# Reshaping a minibinder against a SiaC family protein

Our target was a SiaC family regulatory phosphoprotein domain-containing protein from Cytophagales, possibly one domain of it: MKSLLIESTPYTPKVWLDTKTNIFEISGESYSDDTVAFFEPIMEWLQEFLTKNTQPIEFNFCMNYLNTGTSKRFVMIISILEDYYKSSKVWTEVNWFVHTDDADIMTIGEDFQEYFETIPINIKFIRE

We began with this 83-residue minibinder: QSSSNENKTALERLRDFPKFYRQILKERYGVEVPSDDEKFDDEYYYDEENDKLKPRKDGVSQVGLLRLFLKSLKEFKEKIAKQ

Computed backbone of the complex, before any changes:
């Protein structure tokens, strides 16, 4: 299956789902008023990829800013990943990157860790 | 494609969650939200301590709305697991 690359815009993040390494990244800023439309094809791609995948996955979220709509979309993405991890037994992990002084992004990551009881969600700090 | 609930993808199982969430907002919090209206996030905040939706106020973090969304998703997953 071909890798998925979506370049960032001022309002939407970069998406790089690299099937050669199984290192997946969503990064940058997400301000869009239409997060459902932006993320729906990404979730559809991911669901198709997971039906074929047998290799460990590292899914990295490296956000400088995200609105509430984007955080809800991330919950749906991580739900897809957790269901895959539980059903396939293929190692799947999430890395949630936080700049040191971003209390809101830190709190989101902690809330994801509390909600998602099975998939490993690792909070990682970025030094500025 | 799957022929039963056991064969459904995670995305397919979650397809009805947005409708379920809007019904929670209407029935428990008295807020009617049109289908897929992201403007709701800009109009309200969740007062977790009092379990209420209140008009958006500058300086209040919107993490509470995410927590309400997560709580609702947990209820949805429990509901569909009983079917």
């Amino acid at each position: 299956m071909k890798s998925l690359l979506i370049e960032s815009t001022p309002y939407t993040p970069k998406v790089w789902l690299d099937t050669k390494t199984n290192i997946f990244e969503i990064s940058g800023e997400s301000y869009s008023d239409d997060t459902v439309a932006f993320f729906e094809p990404i979730m559809e791609w991911l669901q198709e990829f997971l039906t074929k995948n047998t290799q460990p996955i590292e899914f990295n979220f490296c956000m400088n800013y995200l609105n509430t709509g984007t955080s809800k979309r991330f919950v749906m993405i991580i739900s897809i990943l957790e269901d895959y991890y539980k059903s396939s037994k293929v190692w799947t992990e999430v890395n949630w990157f936080v700049h040191t002084d971003d209390a809101d992004i830190m709190t989101i990551g902690e809330d994801f860790q509390e909600y998602f009881e099975t998939i490993p969600i690792n909070i990682k700090f970025i030094r500025e | 494609q799957s022929s039963s609930n056991e064969n459904k993808t995670a995305l397919e199982r979650l397809r009805d969650f947005p409708k379920f969430y809007r019904q929670i907002l209407k029935e428990r919090y008295g807020v009617e939200v049109p289908s897929d209206d992201e403007k709701f996030d800009d109009e309200y905040y969740y007062d977790e301590e009092n379990d209420k939706l209140k008009p958006r106020k500058d300086g209040v973090s919107q993490v509470g709305l995410l927590r309400l969304f997560l709580k609702s998703l947990k209820e949805f997953k429990e509901k569909i697991a009983k079917q």

The site was mostly helical. The target offered a hydrophobic surface at Val75, Met76, Ile80, Ile108, Phe112 and Tyr115, with charged residues such as Lys72, Asp83 and Asp111 around it. The binder's first and third helices lay against this surface, and its acidic second helix sat near the target's Lys72.

All structures and binding effects here were computed, and only experiments could confirm them. The starting sequence served as our first working design, and every change was made in the binder.

## 1. Positions 9, 11, 61 and 69

We began with valine in place of Thr9, phenylalanine for Leu11, glutamine for Ser61 and tyrosine for Phe69. On the target, Thr9 had touched Gln47, Leu11 had met Glu44 and Ile80, Ser61 had hydrogen-bonded to Asp104, and Phe69 had covered Lys72, Val75 and Met76.

Together, these seemed not to matter for predicted binding, so the working design stayed. The binder shifted and positions 9 and 61 disengaged, but Phe11 still met the target's Ile80, and Tyr69 traded Met76 for a hydrogen bond to Arg73. Gains and losses may have cancelled.

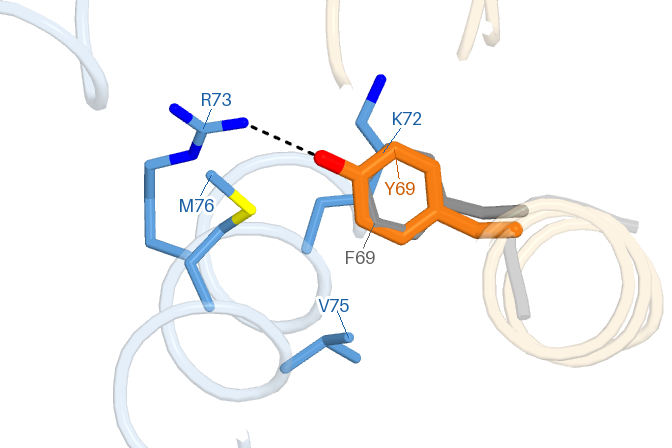
Tyrosine in place of Phe69, near target Lys72, Arg73, Val75 and Met76, with the old side chain gray, the new orange and the target blue. The close-ups each come from a single predicted structure, whose polar contacts are dashed; the text follows the consensus of the predictions, so the two can differ.

## 2. Positions 70 and 73

Next came methionine in place of Leu70 and arginine for Leu73. Both leucines had rested on the target's Tyr115, and Leu70 also on Val75.

Given this pair, the model expected diminished binding, and we set it aside. Met70 kept both partners and added the target's Phe112, while Arg73 left Tyr115 for Met76 and Ser79. Uncovering that aromatic ring may have been the cost.

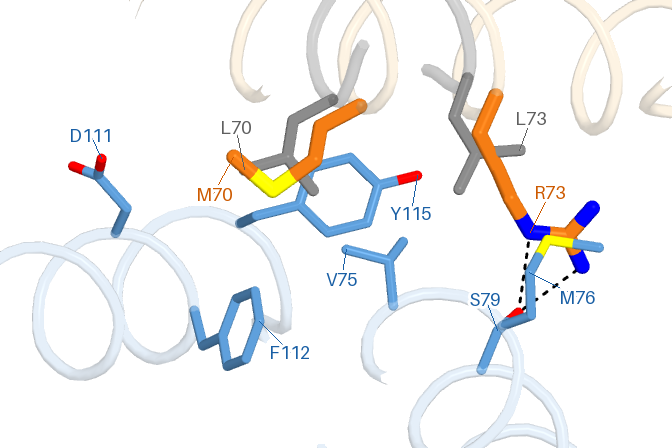
Methionine at 70 and arginine at 73, with target Val75, Met76, Ser79 and Tyr115.

## 3. Positions 11 and 67

This design had isoleucine in place of both Leu11, which had touched target Glu44 and Ile80, and Arg67, which had formed a salt bridge with target Asp111.

For this variant, the predicted strength of binding shrank sharply. Ile11 found no lasting partner, and Ile67, with no charge to offer, only grazed the target's Asp111. Either loss could have been responsible.

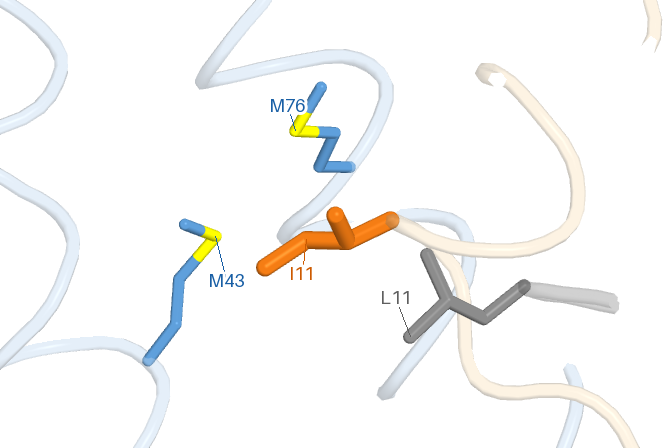
Isoleucine in place of Leu11, near target Met43 and Met76, with the old binder overlaid on the new pose.

## 4. Positions 41 and 69

Here isoleucine stood in place of Asp41, and glutamine in place of Phe69. The aspartate had engaged target Thr68, the Gly69 backbone and Lys72; the ring had covered Lys72, Val75 and Met76.

Under these changes, modelled binding was worse. Ile41 kept only the target's Thr68. Gln69 made several hydrogen bonds but left Val75 and Met76, so the new polar contacts apparently could not repay the lost packing and salt bridge.

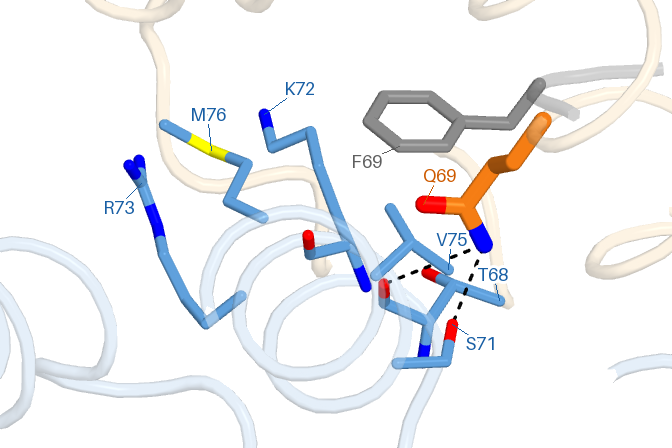
Glutamine in place of Phe69, with target Thr68, Ser71, Lys72, Val75 and Met76.

## 5. Positions 14 and 66

We then saw methionine in place of Leu14, which had lain on target Met76, and proline for Leu66, which had reached target Ser71, Ile108 and Phe112.

There was reason to expect much weaker binding. Met14 held its contact, but Pro66 reached only the target's Thr68 and Ser71. Proline was the likelier cause, since it is short and removes a backbone hydrogen-bond donor from a helix.

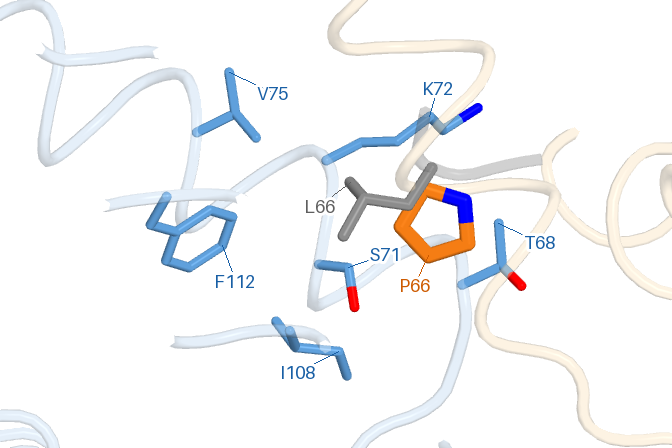
Proline in place of Leu66, with target Thr68, Ser71, Ile108 and Phe112.

## 6. Positions 11, 14, 62 and 67

This design carried histidine in place of Leu11, isoleucine for Leu14, phenylalanine for Gln62 and asparagine for Arg67. On the target, the leucines had touched Glu44, Ile80 and Met76, Gln62 had brushed Thr68, and Arg67 had paired with Asp111.

The combination seemed to hurt predicted binding badly. The binder could not be placed reliably, leaving no contacts to interpret. Disturbing two helices at once may have been too much.

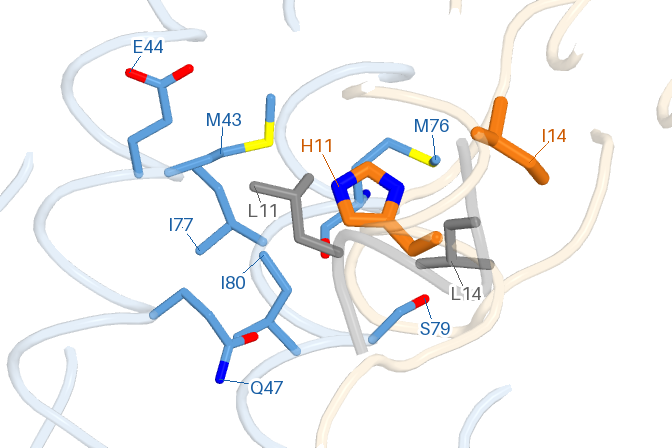
Histidine at 11 and isoleucine at 14, overlaid on the earlier pose near target Glu44, Met76 and Ile80.

## 7. Positions 38 and 66

Histidine went in place of Glu38, and methionine in place of Leu66. Glu38 had hydrogen-bonded to target Thr35 and Val36, close to the like-charged Asp34; Leu66 had met target Ser71, Ile108 and Phe112.

Given these changes, the model expected reduced binding. His38 disengaged, and Met66 lay along the target's Thr68, Ser71 and Lys72, away from the hydrophobic pair. Any relief of charge repulsion was apparently outweighed.

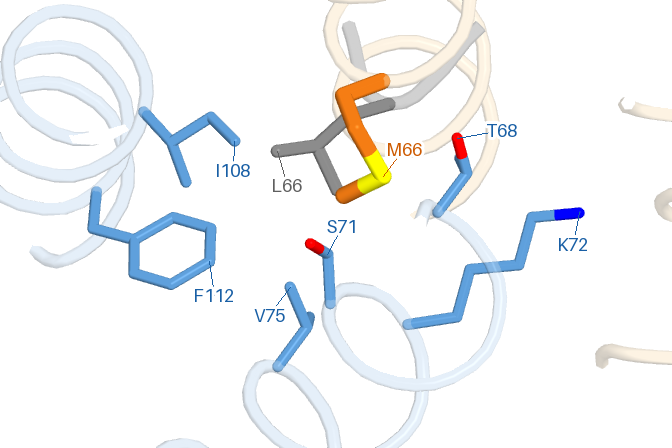
Methionine in place of Leu66, with target Ser71, Lys72, Ile108 and Phe112.

## 8. Positions 14, 69, 70 and 74

Now we had proline in place of Leu14, leucine for Phe69, phenylalanine for Leu70 and glutamate for Lys74. Between them, the originals had contacted target Lys72, Val75, Met76 and Tyr115.

For this variant, computed binding strength fell steeply, and no trustworthy pose emerged. Proline could have disrupted the first helix, though three changes in the third helix were also suspects.

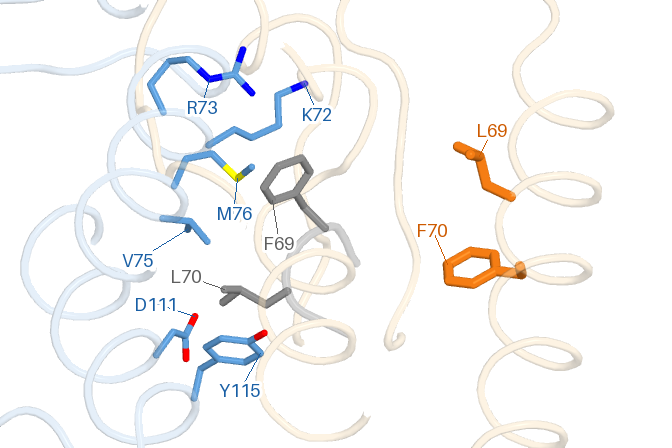
Leucine at 69 and phenylalanine at 70, overlaid on the earlier pose near target Val75, Met76 and Tyr115.

## 9. Positions 9 and 70

This design put glutamine in place of Thr9, which had touched target Gln47, and methionine in place of Leu70, which had rested on target Val75 and Tyr115.

Under this pair, predicted binding was essentially unaffected, and the working design stayed. Gln9 lost its contact, while Met70 kept both partners and added the target's Asp111 and Phe112. Methionine thus looked acceptable here, pointing suspicion in design 2 toward the arginine.

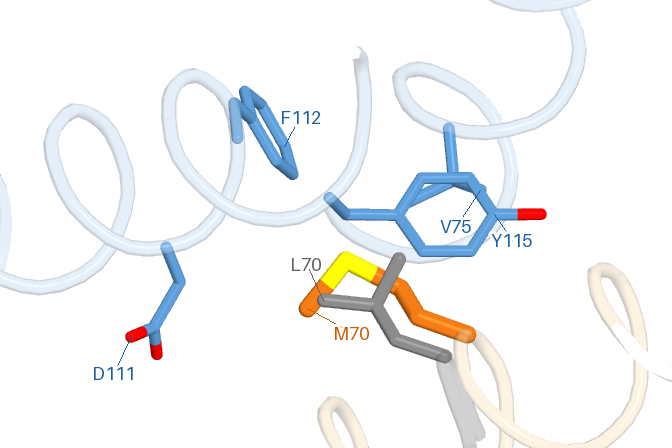
Methionine in place of Leu70, with target Val75, Asp111, Phe112 and Tyr115.

## 10. Positions 41 and 62

Next was histidine in place of Asp41, the partner of target Thr68, Gly69 and Lys72, with serine for Gln62, which had skimmed target Thr68.

There was reason to expect far weaker binding. Ser62 gained a hydrogen bond to the target's Thr68, but His41 only leaned on Asn67 and Thr68. Losing the polar link to the target's Lys72 was a plausible cause.

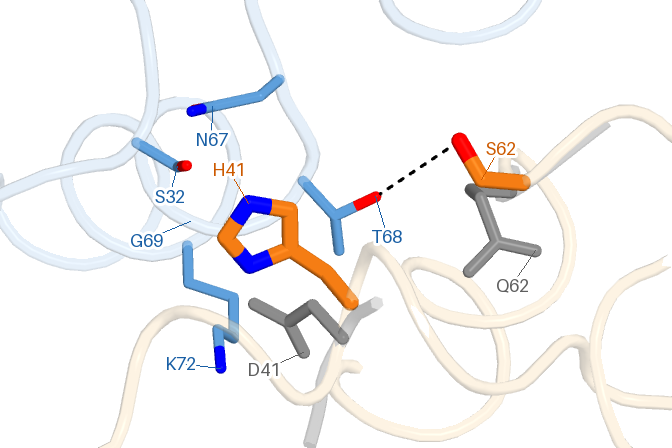
Histidine at 41 and serine at 62, with target Asn67, Thr68, Gly69 and Lys72.

## 11. Positions 9, 11, 14 and 41

We saw asparagine in place of Thr9, methionine for Leu11, threonine for Leu14 and phenylalanine for Asp41. The first three had touched target Gln47, Glu44, Ile80 and Met76, and Asp41 had paired with target Lys72.

These changes seemed to hurt modelled binding. The binder shifted, Asn9 came free, and Met11 moved to the target's Gln47 and Leu50. Thr14 and Phe41 made only glancing contacts, suggesting that two anchors had loosened.

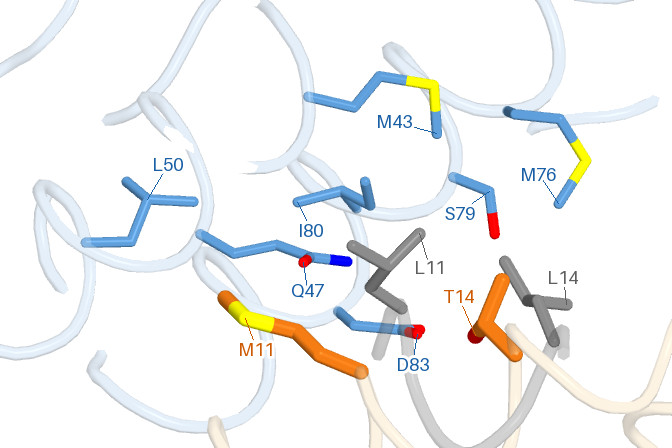
Methionine at 11 and threonine at 14, with target Gln47, Leu50, Met76 and Asp83.

## 12. Positions 17 and 77

Here isoleucine came in place of Phe17, which had lain on target Met76, and aspartate in place of Lys77, which had hydrogen-bonded to target Ser79.

Given both, the model expected poorer binding. Ile17 lost touch, and Asp77 bonded to the target's Tyr115 instead. A negative charge may have been ill suited to a position within reach of the target's Asp83.

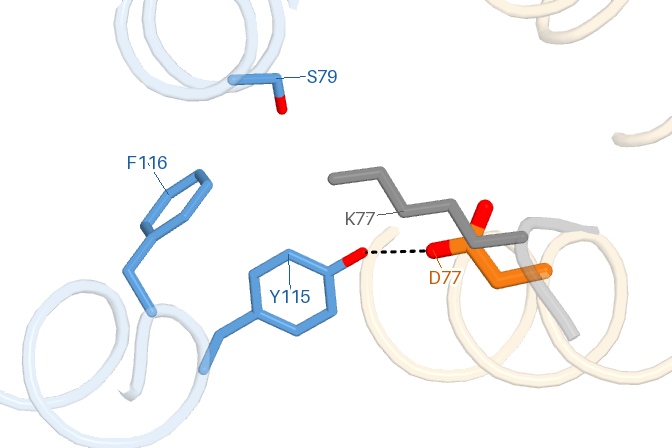
Aspartate in place of Lys77, with target Ser79, Tyr115 and Phe116.

## 13. Positions 10, 11, 14 and 70

This design had tyrosine in place of Ala10, methionine for Leu11, serine for Leu14 and tyrosine for Leu70. On the target, Ala10 had fitted against Gln47, Ile80 and Asp83, while the leucines had met Glu44, Ile80, Met76, Val75 and Tyr115.

For this variant, predicted binding strength dropped greatly. Both tyrosines found contacts, but Met11 left the target's Ile80 and Ser14 scarcely reached Met76. Added bulk apparently could not replace the leucines' fit.

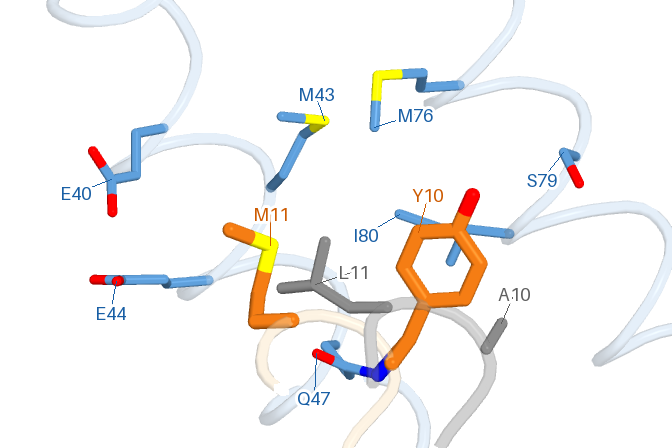
Tyrosine at 10 and methionine at 11, with target Met43, Glu44, Gln47 and Ile80.

## 14. Positions 11 and 66

Phenylalanine went in place of Leu11, the neighbour of target Glu44 and Ile80, and asparagine in place of Leu66, the neighbour of target Ser71, Ile108 and Phe112.

Under these changes, computed binding was worse. Phe11 met the target's Gln47, Met76 and Ile80, while Asn66 made just a hydrogen bond to Ser71. Since design 1 had tolerated Phe11, the lost hydrophobic contact at 66 was the likelier cause.

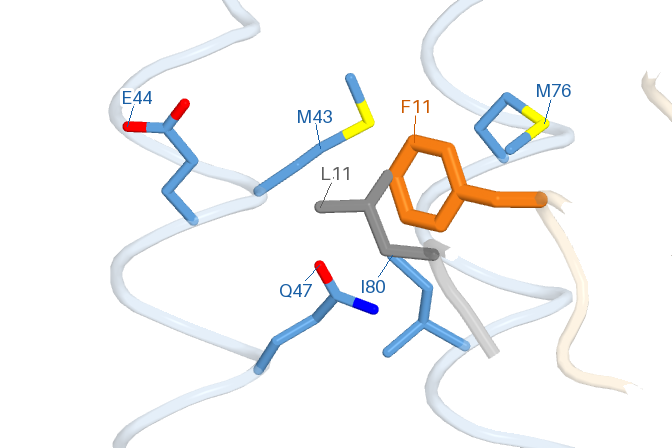
Phenylalanine in place of Leu11, with target Gln47, Met76 and Ile80.

## 15. Positions 14, 70, 74 and 77

Then came glutamate in place of Leu14, aspartate for Leu70, tryptophan for Lys74 and methionine for Lys77. The leucines had covered target Met76, Val75 and Tyr115; the lysines had hydrogen-bonded to target Tyr115 and Ser79.

There was reason to expect much weaker binding, and the model found no dependable arrangement. Burying two acids against a hydrophobic surface would probably have been costly.

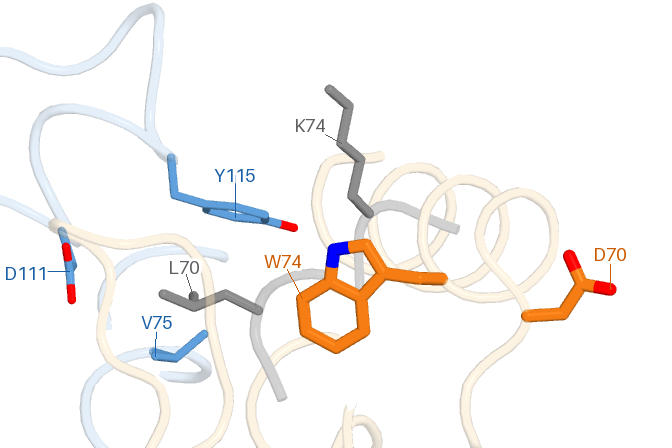
Aspartate at 70 and tryptophan at 74, overlaid on the earlier pose near target Val75, Asp111 and Tyr115.

## 16. Positions 1 and 3

This design placed asparagine in place of Gln1 and lysine in place of Ser3. Neither original had made lasting contact with the target.

The pair seemed to help predicted binding, and this became the working design. The new residues also stayed clear, so their own contacts did not explain the gain. Elsewhere, binder Arg15 formed salt bridges with target Glu40 and Glu44, and binder Ser61 lost its hydrogen bond.

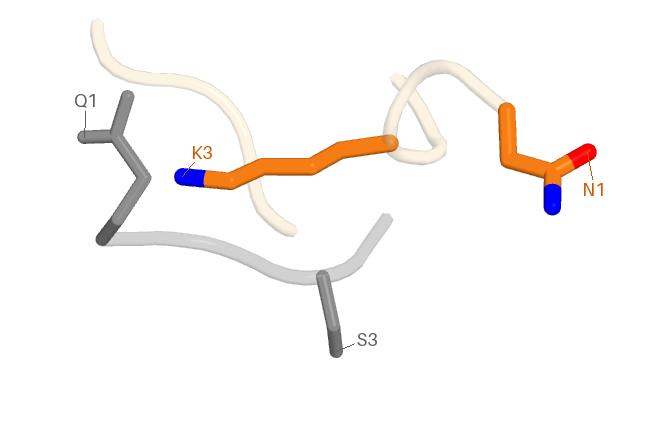
Asparagine at 1 and lysine at 3, with the old binder overlaid on the new pose and no target residue near enough to draw.

## 17. Positions 18, 25, 27 and 36

On that background we had glycine in place of Pro18, isoleucine for Leu25, aspartate for Glu27 and asparagine for Asp36. None had steadily touched the target.

Given these four, the model expected improved binding, and all were carried forward. Only Asn36 made contact, hydrogen-bonding to target Asp34. Binder Asp37 and Lys77 gained salt bridges to target Arg73 and Asp83, although Leu11 and Phe17 each lost a hydrophobic contact. Removing a charge near the target's acidic loop may have helped, but no change was tested alone.

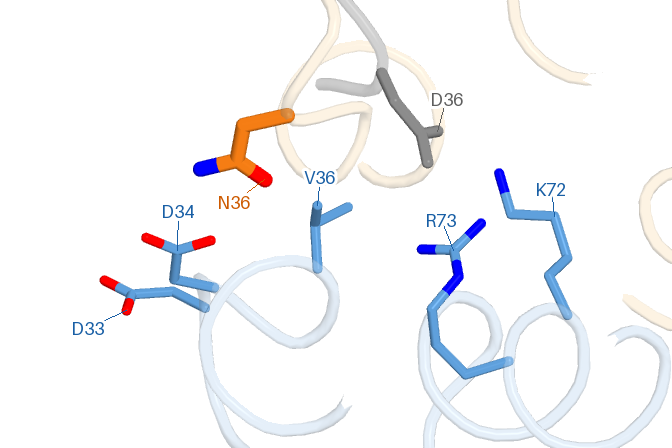
Asparagine in place of Asp36, with target Asp33, Asp34, Lys72 and Arg73.

## 18. Positions 41 and 73

Here asparagine stood in place of Asp41, which had touched target Thr68 and paired with Lys72, and lysine in place of Leu73, which had rested on target Tyr115.

For this variant, predicted binding strength persisted, and the working design stayed. Asn41 hydrogen-bonded to the target's Lys72, so a polar link seemed sufficient without the charge. Lys73, unlike the earlier arginine, stayed on the target's Tyr115, and it added Val75 and Ser79.

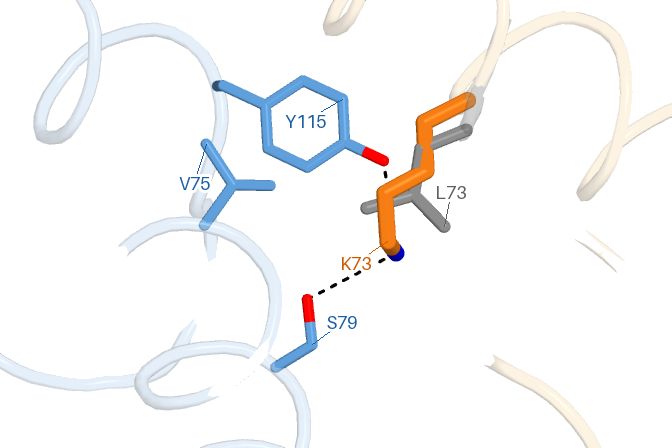
Lysine in place of Leu73, with target Val75, Ser79 and Tyr115.

## What this target asked of a binder

The best was design 17, which included the two changes from design 16 and was predicted to bind far better than the start: NSKSNENKTALERLRDFGKFYRQIIKDRYGVEVPSNDEKFDDEYYYDEENDKLKPRKDGVSQVGLLRLFLKSLKEFKEKIAKQ

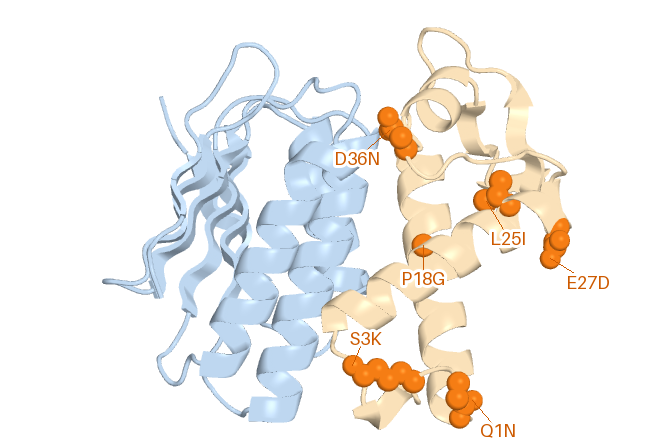
The final complex, with the target pale blue, the binder pale orange and the changed side chains as orange spheres.

The predictions favored keeping a hydrophobic core on the binder: Leu14 on target Met76 and Ile80, Leu66 on Ile108 and Phe112, an aromatic ring at 69 over Val75, and leucine or methionine at 70 against Tyr115. Position 11 accepted leucine or phenylalanine, and position 73 leucine or lysine, both of which lay on the target's Tyr115.

Around that core, they favored complementary polar partners: aspartate or asparagine at 41 for target Lys72, and basic residues at 15, 67 and 77 for target Glu40 and Glu44, Asp111 and Asp83. Binder Asn36, Asp37 and Glu38 completed that rim.

They disfavored proline or polar residues in place of the core leucines at 14 and 66, acid at 70 or 77, and side chains at 41 that abandoned the target's Lys72. Because changes always came in groups, these assignments remained inferences. Both predicted gains came from positions that had not been touching the target, with the core residues left unchanged.